# Shaping a minibinder against NusG

On one loop of NusG, the bacterial transcription termination/antitermination protein, sits a phenylalanine, part of a hydrophobic patch with charged residues around its rim. That patch was the site for a two-helix minibinder of 69 residues. Every structure and binding effect here was computed, and none was measured.

The target sequence: MSEAPKKRWYVVQAFSGFEGRVATSLREHIKLHNMEDLFGEVMVPTEEVVEIRGGQRRKSERKFFPGYVLVQMVMNDASWHLVRSVPRVMGFIGGTSDRPAPISDKEVDAIMNRLQQVGDKPRPKTLFEPGEMVRVNDGPFADFNGVVEEVDYEKSRLKVSVSIFGRATPVELDFSQVEKA

The starting binder: SPAASARRRQIRALIMMIRFIERELRRLEREKRQQGGGDDDDDIEDDIIIFRLWLRLKRADLERARRQQ

In silico complex, binder last:
């Protein structure tokens, strides 16, 4: 009857690019409100990839699920409200809008197994979304910043609004020519 | 309005991402069948599980975005 509730993994949507800040702020909120017993790990999964930048191989980290933060927690009204009070949290994902569903142990295991792998070959950055800030890292527009306007996932191409001398200029780029800002 | 325009772009992007994930999932499932279920299928199976989760998350995002219109 007084058994501790099992912590499950839930998916929390955050503003793209703020996943790390959301994770940090959530950990701080948990401590501030003395809810450590209801929470476990807070995770922004990343994978290591090998990139070619300026003709040289570099290792970098890329978010595995851009826009999502994984939270191990006991779901109740108090913990639910605490998570939603964190700035730049849009809410829980999965299940119904008022009853989030946890991800399964099998799904968690698959993610954890993948996170232990080392990326050893170049890959395009395939997880760009419209509205993201990017920096052009190759080609005639190198070192300019822009905002992704459209993504063609089939051809691995982007339409980016690049700021050039204070003007927004649409430029079509390959995934390999940009990096997330 | 700017908010409505941003939401339409979000919805379009989610639909395109879902189509991409669905195609990759079908490709992974075909690859698994062609390899006959050997020992290296564990990596393919994990990828299939992850892509199914990703698809579920993106479909939930799309549903929420459409309700906010």
């Amino acid at each position: 009857m007084s058994e501790a509730p099992k912590k499950r993994w839930y998916v929390v949507q955050a503003f793209s690019g703020f996943e790390g800040r959301v994770a940090t702020s959530l950990r701080e909120h948990i401590k501030l409100h003395n809810m450590e017993d209801l929470f476990g790990e807070v995770m922004v999964p990343t994978e290591e990839v090998v990139e070619i930048r300026g003709g040289q191989r570099r290792k970098s980290e890329r978010k595995f699920f851009p826009g999502y933060v994984l939270v191990q927690m006991v779901m109740n009204d108090a913990s639910w409200h605490l998570v939603r009070s964190v700035p730049r949290v849009m809410g829980f994902i999965g299940g119904t809008s008022d009853r989030p569903a946890p991800i399964s142990d099998k799904e968690v295991d698959a993610i954890m197994n993948r996170l232990q792998q080392v990326g050893d070959k170049p890959r395009p950055k395939t997880l760009f979304e419209p509205g993201e800030m990017v920096r052009v890292n190759d080609g005639p527009f190198a070192d300019f910043n822009g905002v992704v306007e459209e993504v063609d996932y089939e051809k691995s191409r982007l339409k980016v609004s690049v700021s050039i001398f204070g003007r927004a200029t649409p430029v079509e780029l390959d995934f390999s020519q940009v990096e997330k800002a | 309005s700017p908010a409505a325009s941003a939401r339409r772009r979000q919805i379009r992007a989610l639909i395109m991402m879902i189509r991409f994930i669905e195609r990759e999932l079908r490709r992974l499932e075909r690859e698994k069948r062609q390899q006959g279920g050997g020992d290296d299928d564990d990596d393919i199976e994990d990828d299939i599980i992850i892509f199914r989760l990703w698809l579920r998350l993106k479909r939930a995002d799309l549903e929420r975005a459409r309700r906010q219109q």

In the starting model, the binder's second helix laid Ile50, Leu53 and Trp54 against that phenylalanine, the target's Phe65, while its Leu57 met the target's Val11, Tyr68 and Ile93. Polar contacts flanked this stretch. The first helix reached the target's Pro130 and Tyr153.

At each step, a script edited the best design so far, which we will call the baseline. Edited residues always belong to the binder.

## 1. Position 23

Applied to the starting design, Arg23 to Tyr was predicted to favor binding. The arginine, on the first helix, had no stable partner, and the tyrosine only grazed the target's Glu154. So light a contact does not explain the gain, although an aromatic ring may suit the neighborhood of the target's Leu127 and Tyr153. This variant became the baseline.

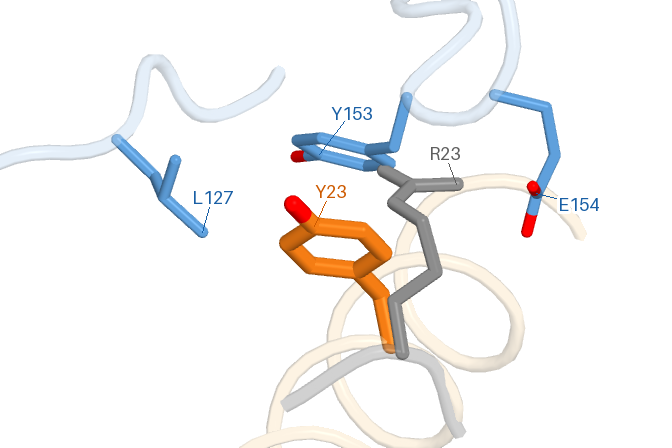
Arg23 to Tyr near the target's Leu127, Tyr153 and Glu154, with the old binder overlaid on the new pose, the old side chain gray, the new one orange and target residues blue. Dashes in these pictures mark polar contacts in a single prediction; some don't hold up in repeat predictions, and the text doesn't count them.

## 2. Positions 24, 46 and 64

Glu24 to Thr, Asp46 to Tyr and Arg64 to His modified the binder together, and its predicted affinity fell. Thr24 brushed the target's Leu127, where glutamate had made no lasting contact. On the second helix, Tyr46 rested against the target's Ala110 and Asn113 but lost the hydrogen bond to Asn113. His64 only skimmed the target's Met90, giving up arginine's hydrogen bonds to Gln13 and the Phe92 backbone. The lost bonds may explain the decline, but no edit can be singled out.

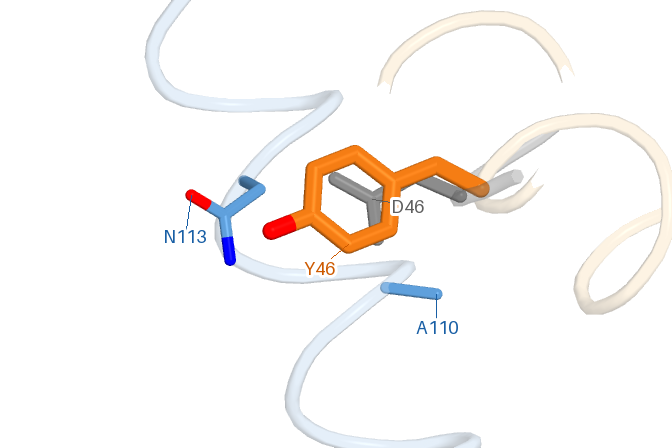
Asp46 to Tyr beside the target's Ala110 and Asn113.

## 3. Position 46

For predicted binding, Asp46 to Glu was detrimental. Glutamate kept the contact with the target's Ala110 and the hydrogen bond to Asn113, and added packing against Asn113. Nothing there accounts for the loss. Perhaps the shorter aspartate reaches the same partner with less flexibility to give up.

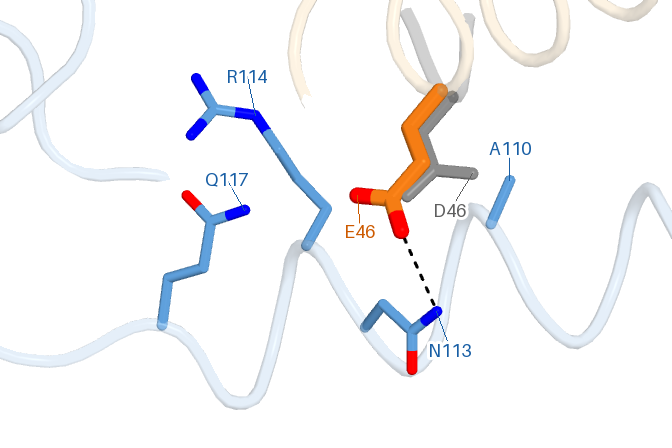
Asp46 to Glu among the target's Ala110, Asn113, Arg114 and Gln117.

## 4. Position 24

The Glu24 to Gln variant was modelled to bind about as tightly as the baseline. The neutral amide settled against the target's Leu127, where the acid had found no consistent contact. That extra packing apparently counted for little, and Glu24 stayed.

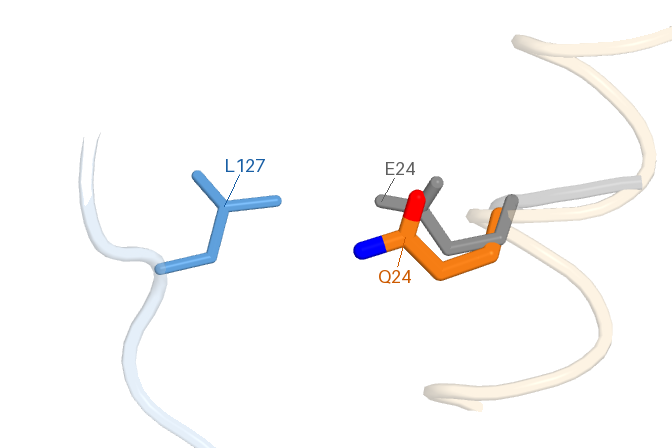
Glu24 to Gln next to the target's Leu127.

## 5. Positions 53, 57 and 60

Following Leu53 to Ala, Leu57 to Met and Ala60 to Val, the binder was expected to bind far less tightly. In the baseline, Leu53 lay against the target's Ile103 and Glu107, Leu57 against Val11, Tyr68 and Ile93, and Ala60 against Ile93. The variant could not be placed reliably, so its contacts are unknown. Reshaping so much of the hydrophobic face at once probably spoiled the fit.

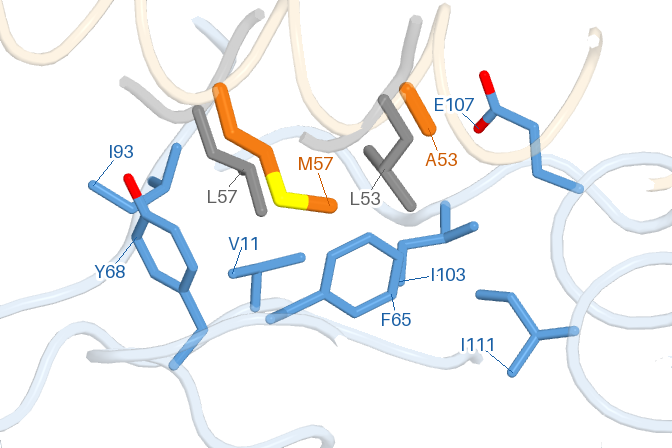
Leu57 to Met and Leu53 to Ala, with the target's Val11, Phe65, Tyr68, Ile93 and Ile103.

## 6. Positions 12, 20 and 26

With Arg12 to Met, Phe20 to Thr and Arg26 to Phe, computed binding deteriorated. Arg12 had leaned on the target's Glu150, and Arg26 had formed a salt bridge with Glu154; neither replacement held a contact. Phe20 had covered the target's Leu127 and Tyr153, whereas Thr20 met Phe141 in a shifted pose. The first helix seems to have lost its footing, though the edits cannot be separated.

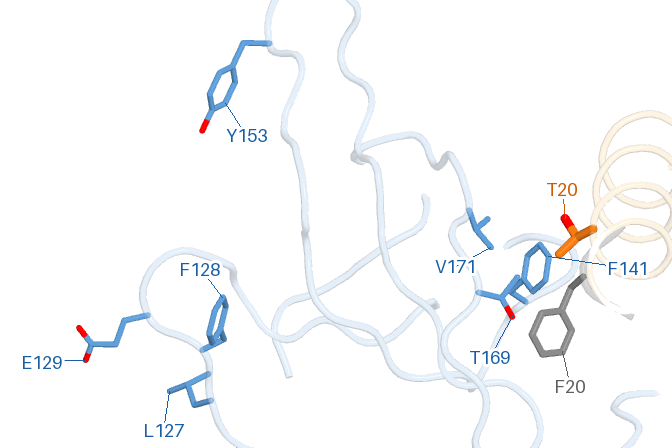
Phe20 to Thr, with the target's Leu127, Phe141 and Tyr153.

## 7. Positions 19, 23 and 60

Applied to the baseline, Arg19 to Lys, Tyr23 to Glu and Ala60 to Asp strongly disfavored binding in the prediction. Position 19 had no regular partner before or after, and Glu23 lost tyrosine's light touch on the target's Glu154. Asp60 left the target's Ile93 and just grazed Gly94 and Gly95 as the pose moved. A carboxylate is costly to bury against a hydrophobic side chain, so Asp60 is a plausible but unproven cause.

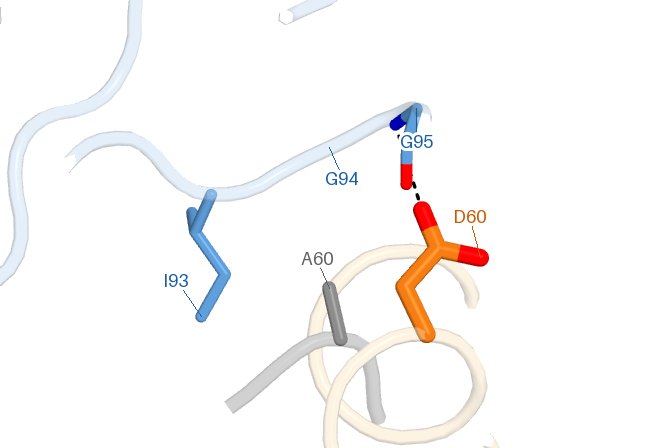
Ala60 to Asp near the target's Ile93, Gly94 and Gly95.

## 8. Position 47

Through Asp47 to Leu, the binder's predicted affinity dropped. Aspartate had formed salt bridges with the target's Arg114 and Arg123, while leucine could only lie against Arg114. The pose shifted: the first helix picked up the target's Pro140 and Phe141, but the binder's Ile50 left Phe65 and its Asp61 stopped packing against Tyr68. The acid probably helps hold the second helix in register.

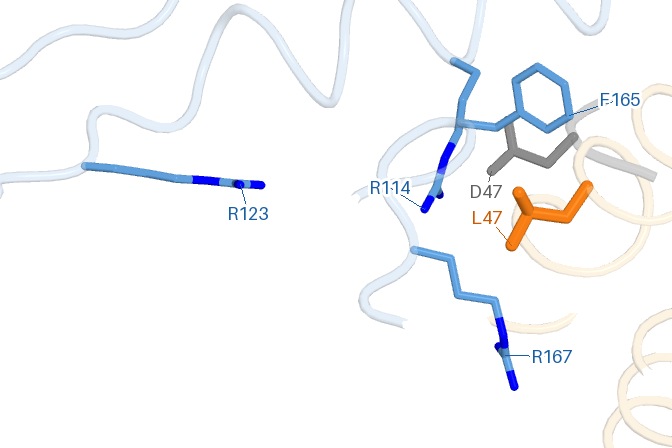
Asp47 to Leu beside the target's Arg114 and Arg123.

## 9. Position 56

Arg56 to His was neutral for modelled binding. The salt bridge to the target's Glu107 disappeared, leaving only a faint contact with Gly94. Unlike the pairing at position 47, this one seemed dispensable, perhaps because water competes well for charges at the edge of an interface. The baseline kept Arg56.

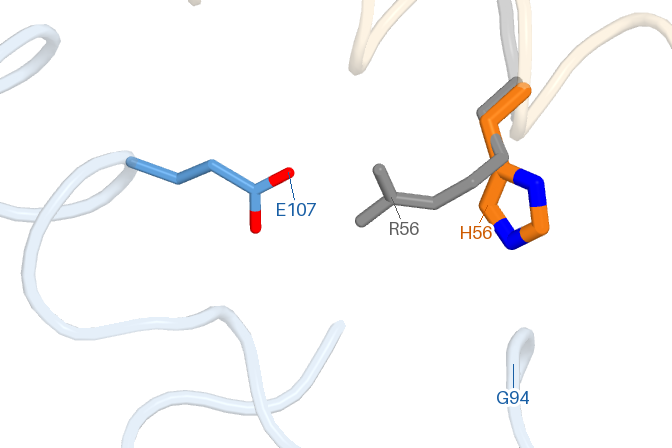
Arg56 to His, with the target's Gly94 and Glu107.

## 10. Position 23

The Tyr23 to His variant was computed to bind less tightly than the baseline. Histidine lost the glancing contact with the target's Glu154 and gained nothing. The contacts again say little, but tyrosine had now outperformed both arginine and histidine, suggesting a preference for a larger, less polar ring.

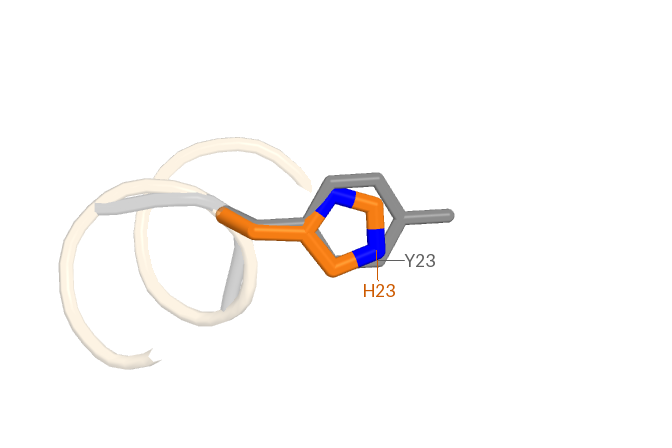
Tyr23 to His, with the old binder overlaid on the new pose and no target residue near enough to draw.

## 11. Position 53

Following Leu53 to His, predicted binding was far weaker. Leucine had nestled against the target's Ile103 and Glu107, and with histidine the binder found no dependable pose. Here a single edit was enough. A flat, polar ring probably suits neither the shape nor the hydrophobic character of this spot.

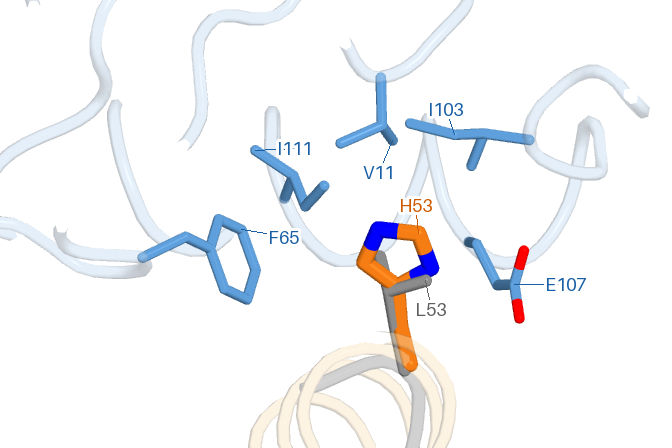
Leu53 to His, with the variant overlaid on the earlier pose beside the target's Phe65, Ile103, Glu107 and Ile111.

## 12. Positions 13, 20 and 61

With Ala13 to Met, Phe20 to Tyr and Asp61 to Glu, predicted binding improved over the baseline. Met13 reached the target's Pro130, which alanine no longer touched consistently. Tyr20 kept the ring's contacts with the target's Leu127 and Tyr153, and added packing and a hydrogen bond with Glu129. Glu61 preserved the hydrogen bonds to the target's Gln13 and Tyr68 while extending its packing to Gln13.

Each edit added something without sacrificing an existing partner, and the credit belongs to the set. All three were carried into the new baseline.

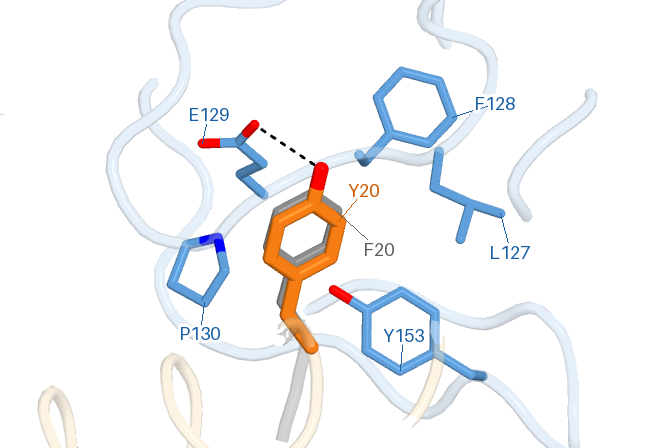
Phe20 to Tyr among the target's Leu127, Glu129, Pro130 and Tyr153.

## 13. Positions 12, 45 and 53

Arg12 to Ser, Glu45 to Leu and Leu53 to Gly, applied together, were predicted to disfavor binding heavily. Ser12 lost a salt bridge to the target's Glu150, though it also removed a positive charge near Lys159. Position 45 stayed out of contact. Gly53 scarcely reached the target's Glu107 and abandoned Phe65 and Ile103, while the binder's Glu24 slipped off Leu127. Glycine leaves a cavity and destabilizes helices, making it the likeliest cause, in keeping with the other edits at position 53.

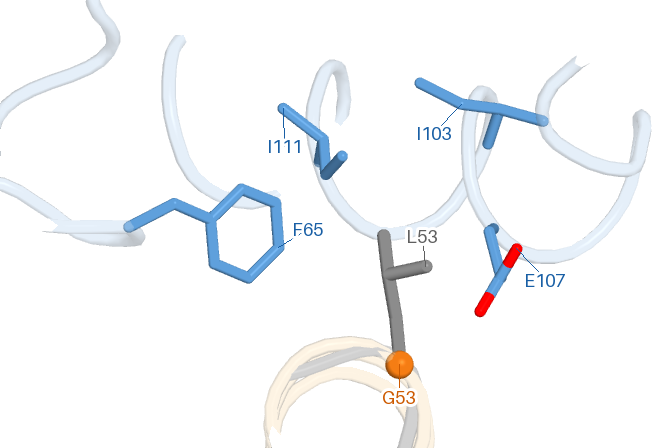
Leu53 to Gly, with the target's Phe65, Ile103, Glu107 and Ile111.

## 14. Positions 47, 57 and 61

Asp47 to Glu, Leu57 to Met and Glu61 to Trp went in together, and modelled affinity fell sharply. Glu47 retained the salt bridges to the target's Arg114 and Arg123. Met57 kept the target's Val11 and Tyr68 and added Phe65 and Ile93. Trp61 lay against the target's Gln13, Met90 and Ile93 but forfeited the hydrogen bonds to Gln13 and Tyr68. The binder's Glu24 again left Leu127. Broader packing apparently could not replace a polar match, although the other edits may have contributed.

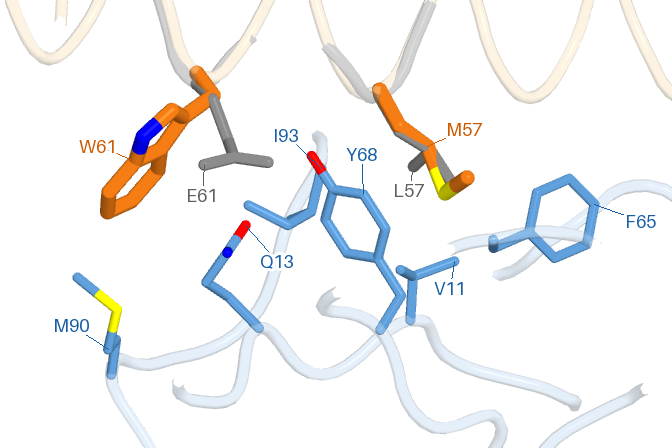
Glu61 to Trp and Leu57 to Met, with the target's Val11, Gln13, Phe65, Tyr68, Met90 and Ile93.

## 15. Position 54

Trp54 to Met was detrimental to computed binding. Methionine still met the target's Phe65 and also reached Tyr68, and nearby binder residues gained Phe64 and Ile93. On the first helix, however, Met16 left the target's Glu150, Met17 left Pro130, and Tyr20 lost its hydrogen bond to Glu129. The broad, rigid tryptophan may help seat both helices at once.

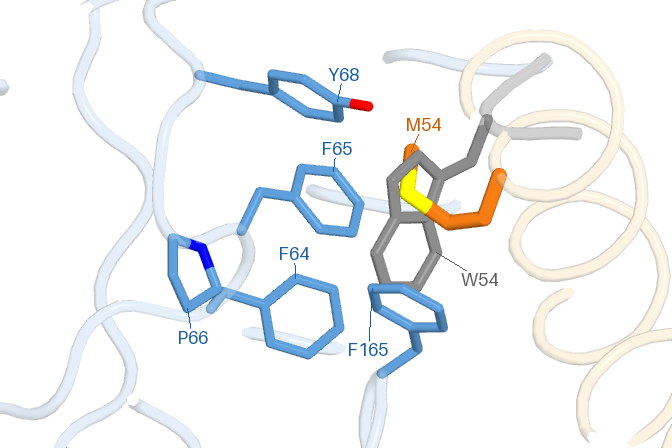
Trp54 to Met beside the target's Phe64, Phe65, Pro66 and Tyr68.

## 16. Position 49

The Ile49 to Val variant was expected to bind about as tightly as the baseline. Valine touched the same target residues, Lys106, Glu107 and Ala110. Elsewhere, the binder's Leu57 gained Ile93 and its Glu24 lost Leu127. Isoleucine's extra carbon appeared unnecessary, but with no clear gain the edit was not kept.

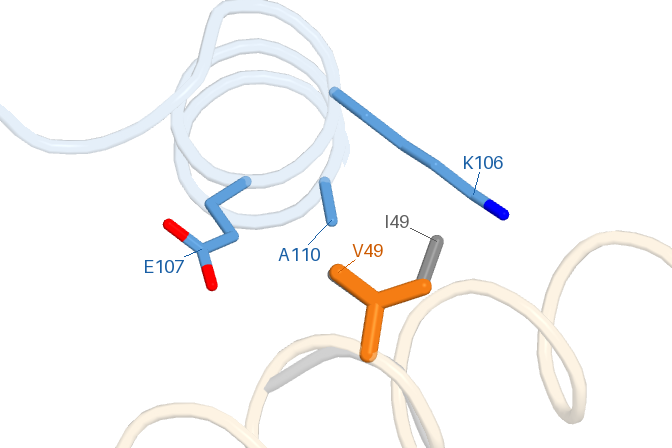
Ile49 to Val, with the old binder overlaid on the new pose beside the target's Lys106, Glu107 and Ala110.

## 17. Position 39

Following Asp39 to Asn, predicted binding held steady. Neither residue, near the start of the second helix, made lasting contact with the target, so removing the charge presumably changed little. The baseline stood.

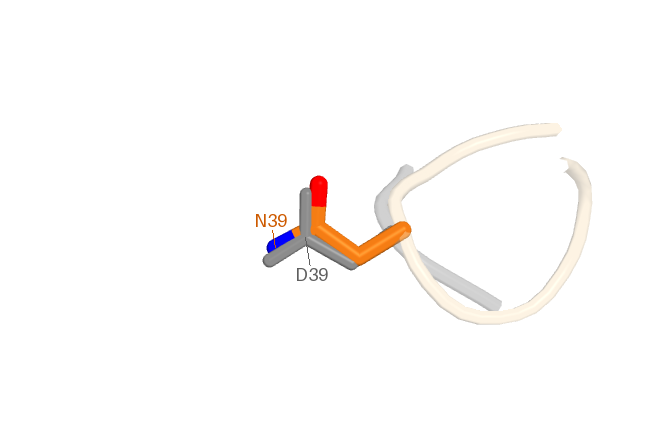
Asp39 to Asn, with no target residue near enough to draw.

## What this target wants from a binder

The best design came from step 12, carrying Arg23 to Tyr, Ala13 to Met, Phe20 to Tyr and Asp61 to Glu. It was predicted to bind far better than the start, with a confidently modelled interface in which Tyr23 now rested on the target's Leu127 and Tyr153.

The final binder: SPAASARRRQIRMLIMMIRYIEYELRRLEREKRQQGGGDDDDDIEDDIIIFRLWLRLKRAELERARRQQ

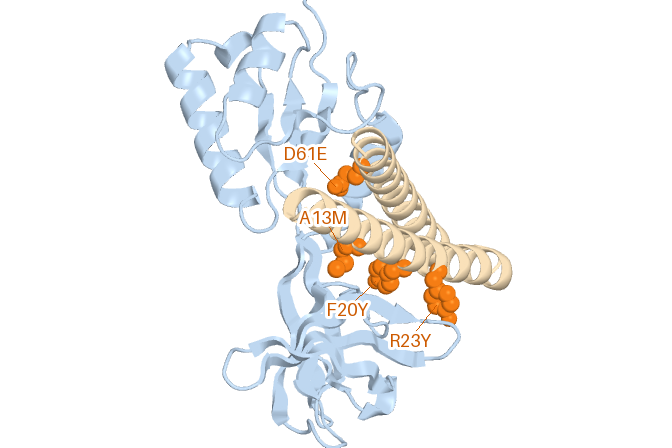
The final complex, with the target pale blue, the binder pale orange and the side chains that differ from the start as orange spheres.

The predictions favored a hydrophobic center on the second helix: Ile50, Leu53 and Trp54 around the target's Phe65, with Leu57 and a small Ala60 continuing toward Tyr68 and Ile93. Leu53 looked especially sensitive, since every variant that replaced it fared far worse.

Around that center, they favored matched polar groups: a short acid at 46 for the target's Asn113, an acid at 47 for Arg114 and Arg123, and one at 61 for Gln13 and Tyr68. On the first helix, they favored tyrosines at 20 and 23 over the target's Leu127 and Tyr153, with Met13 against Pro130, though positions 13, 20 and 61 improved only as a group. Positions 24, 39, 49 and 56 tolerated the single edits tried.

The predictions argued against small or polar residues at 53, a slimmer side chain at 54, and, more tentatively, a charge at 60. They also argued against trading a well-paired acid for hydrophobic bulk, even when the new side chain still packed against the target.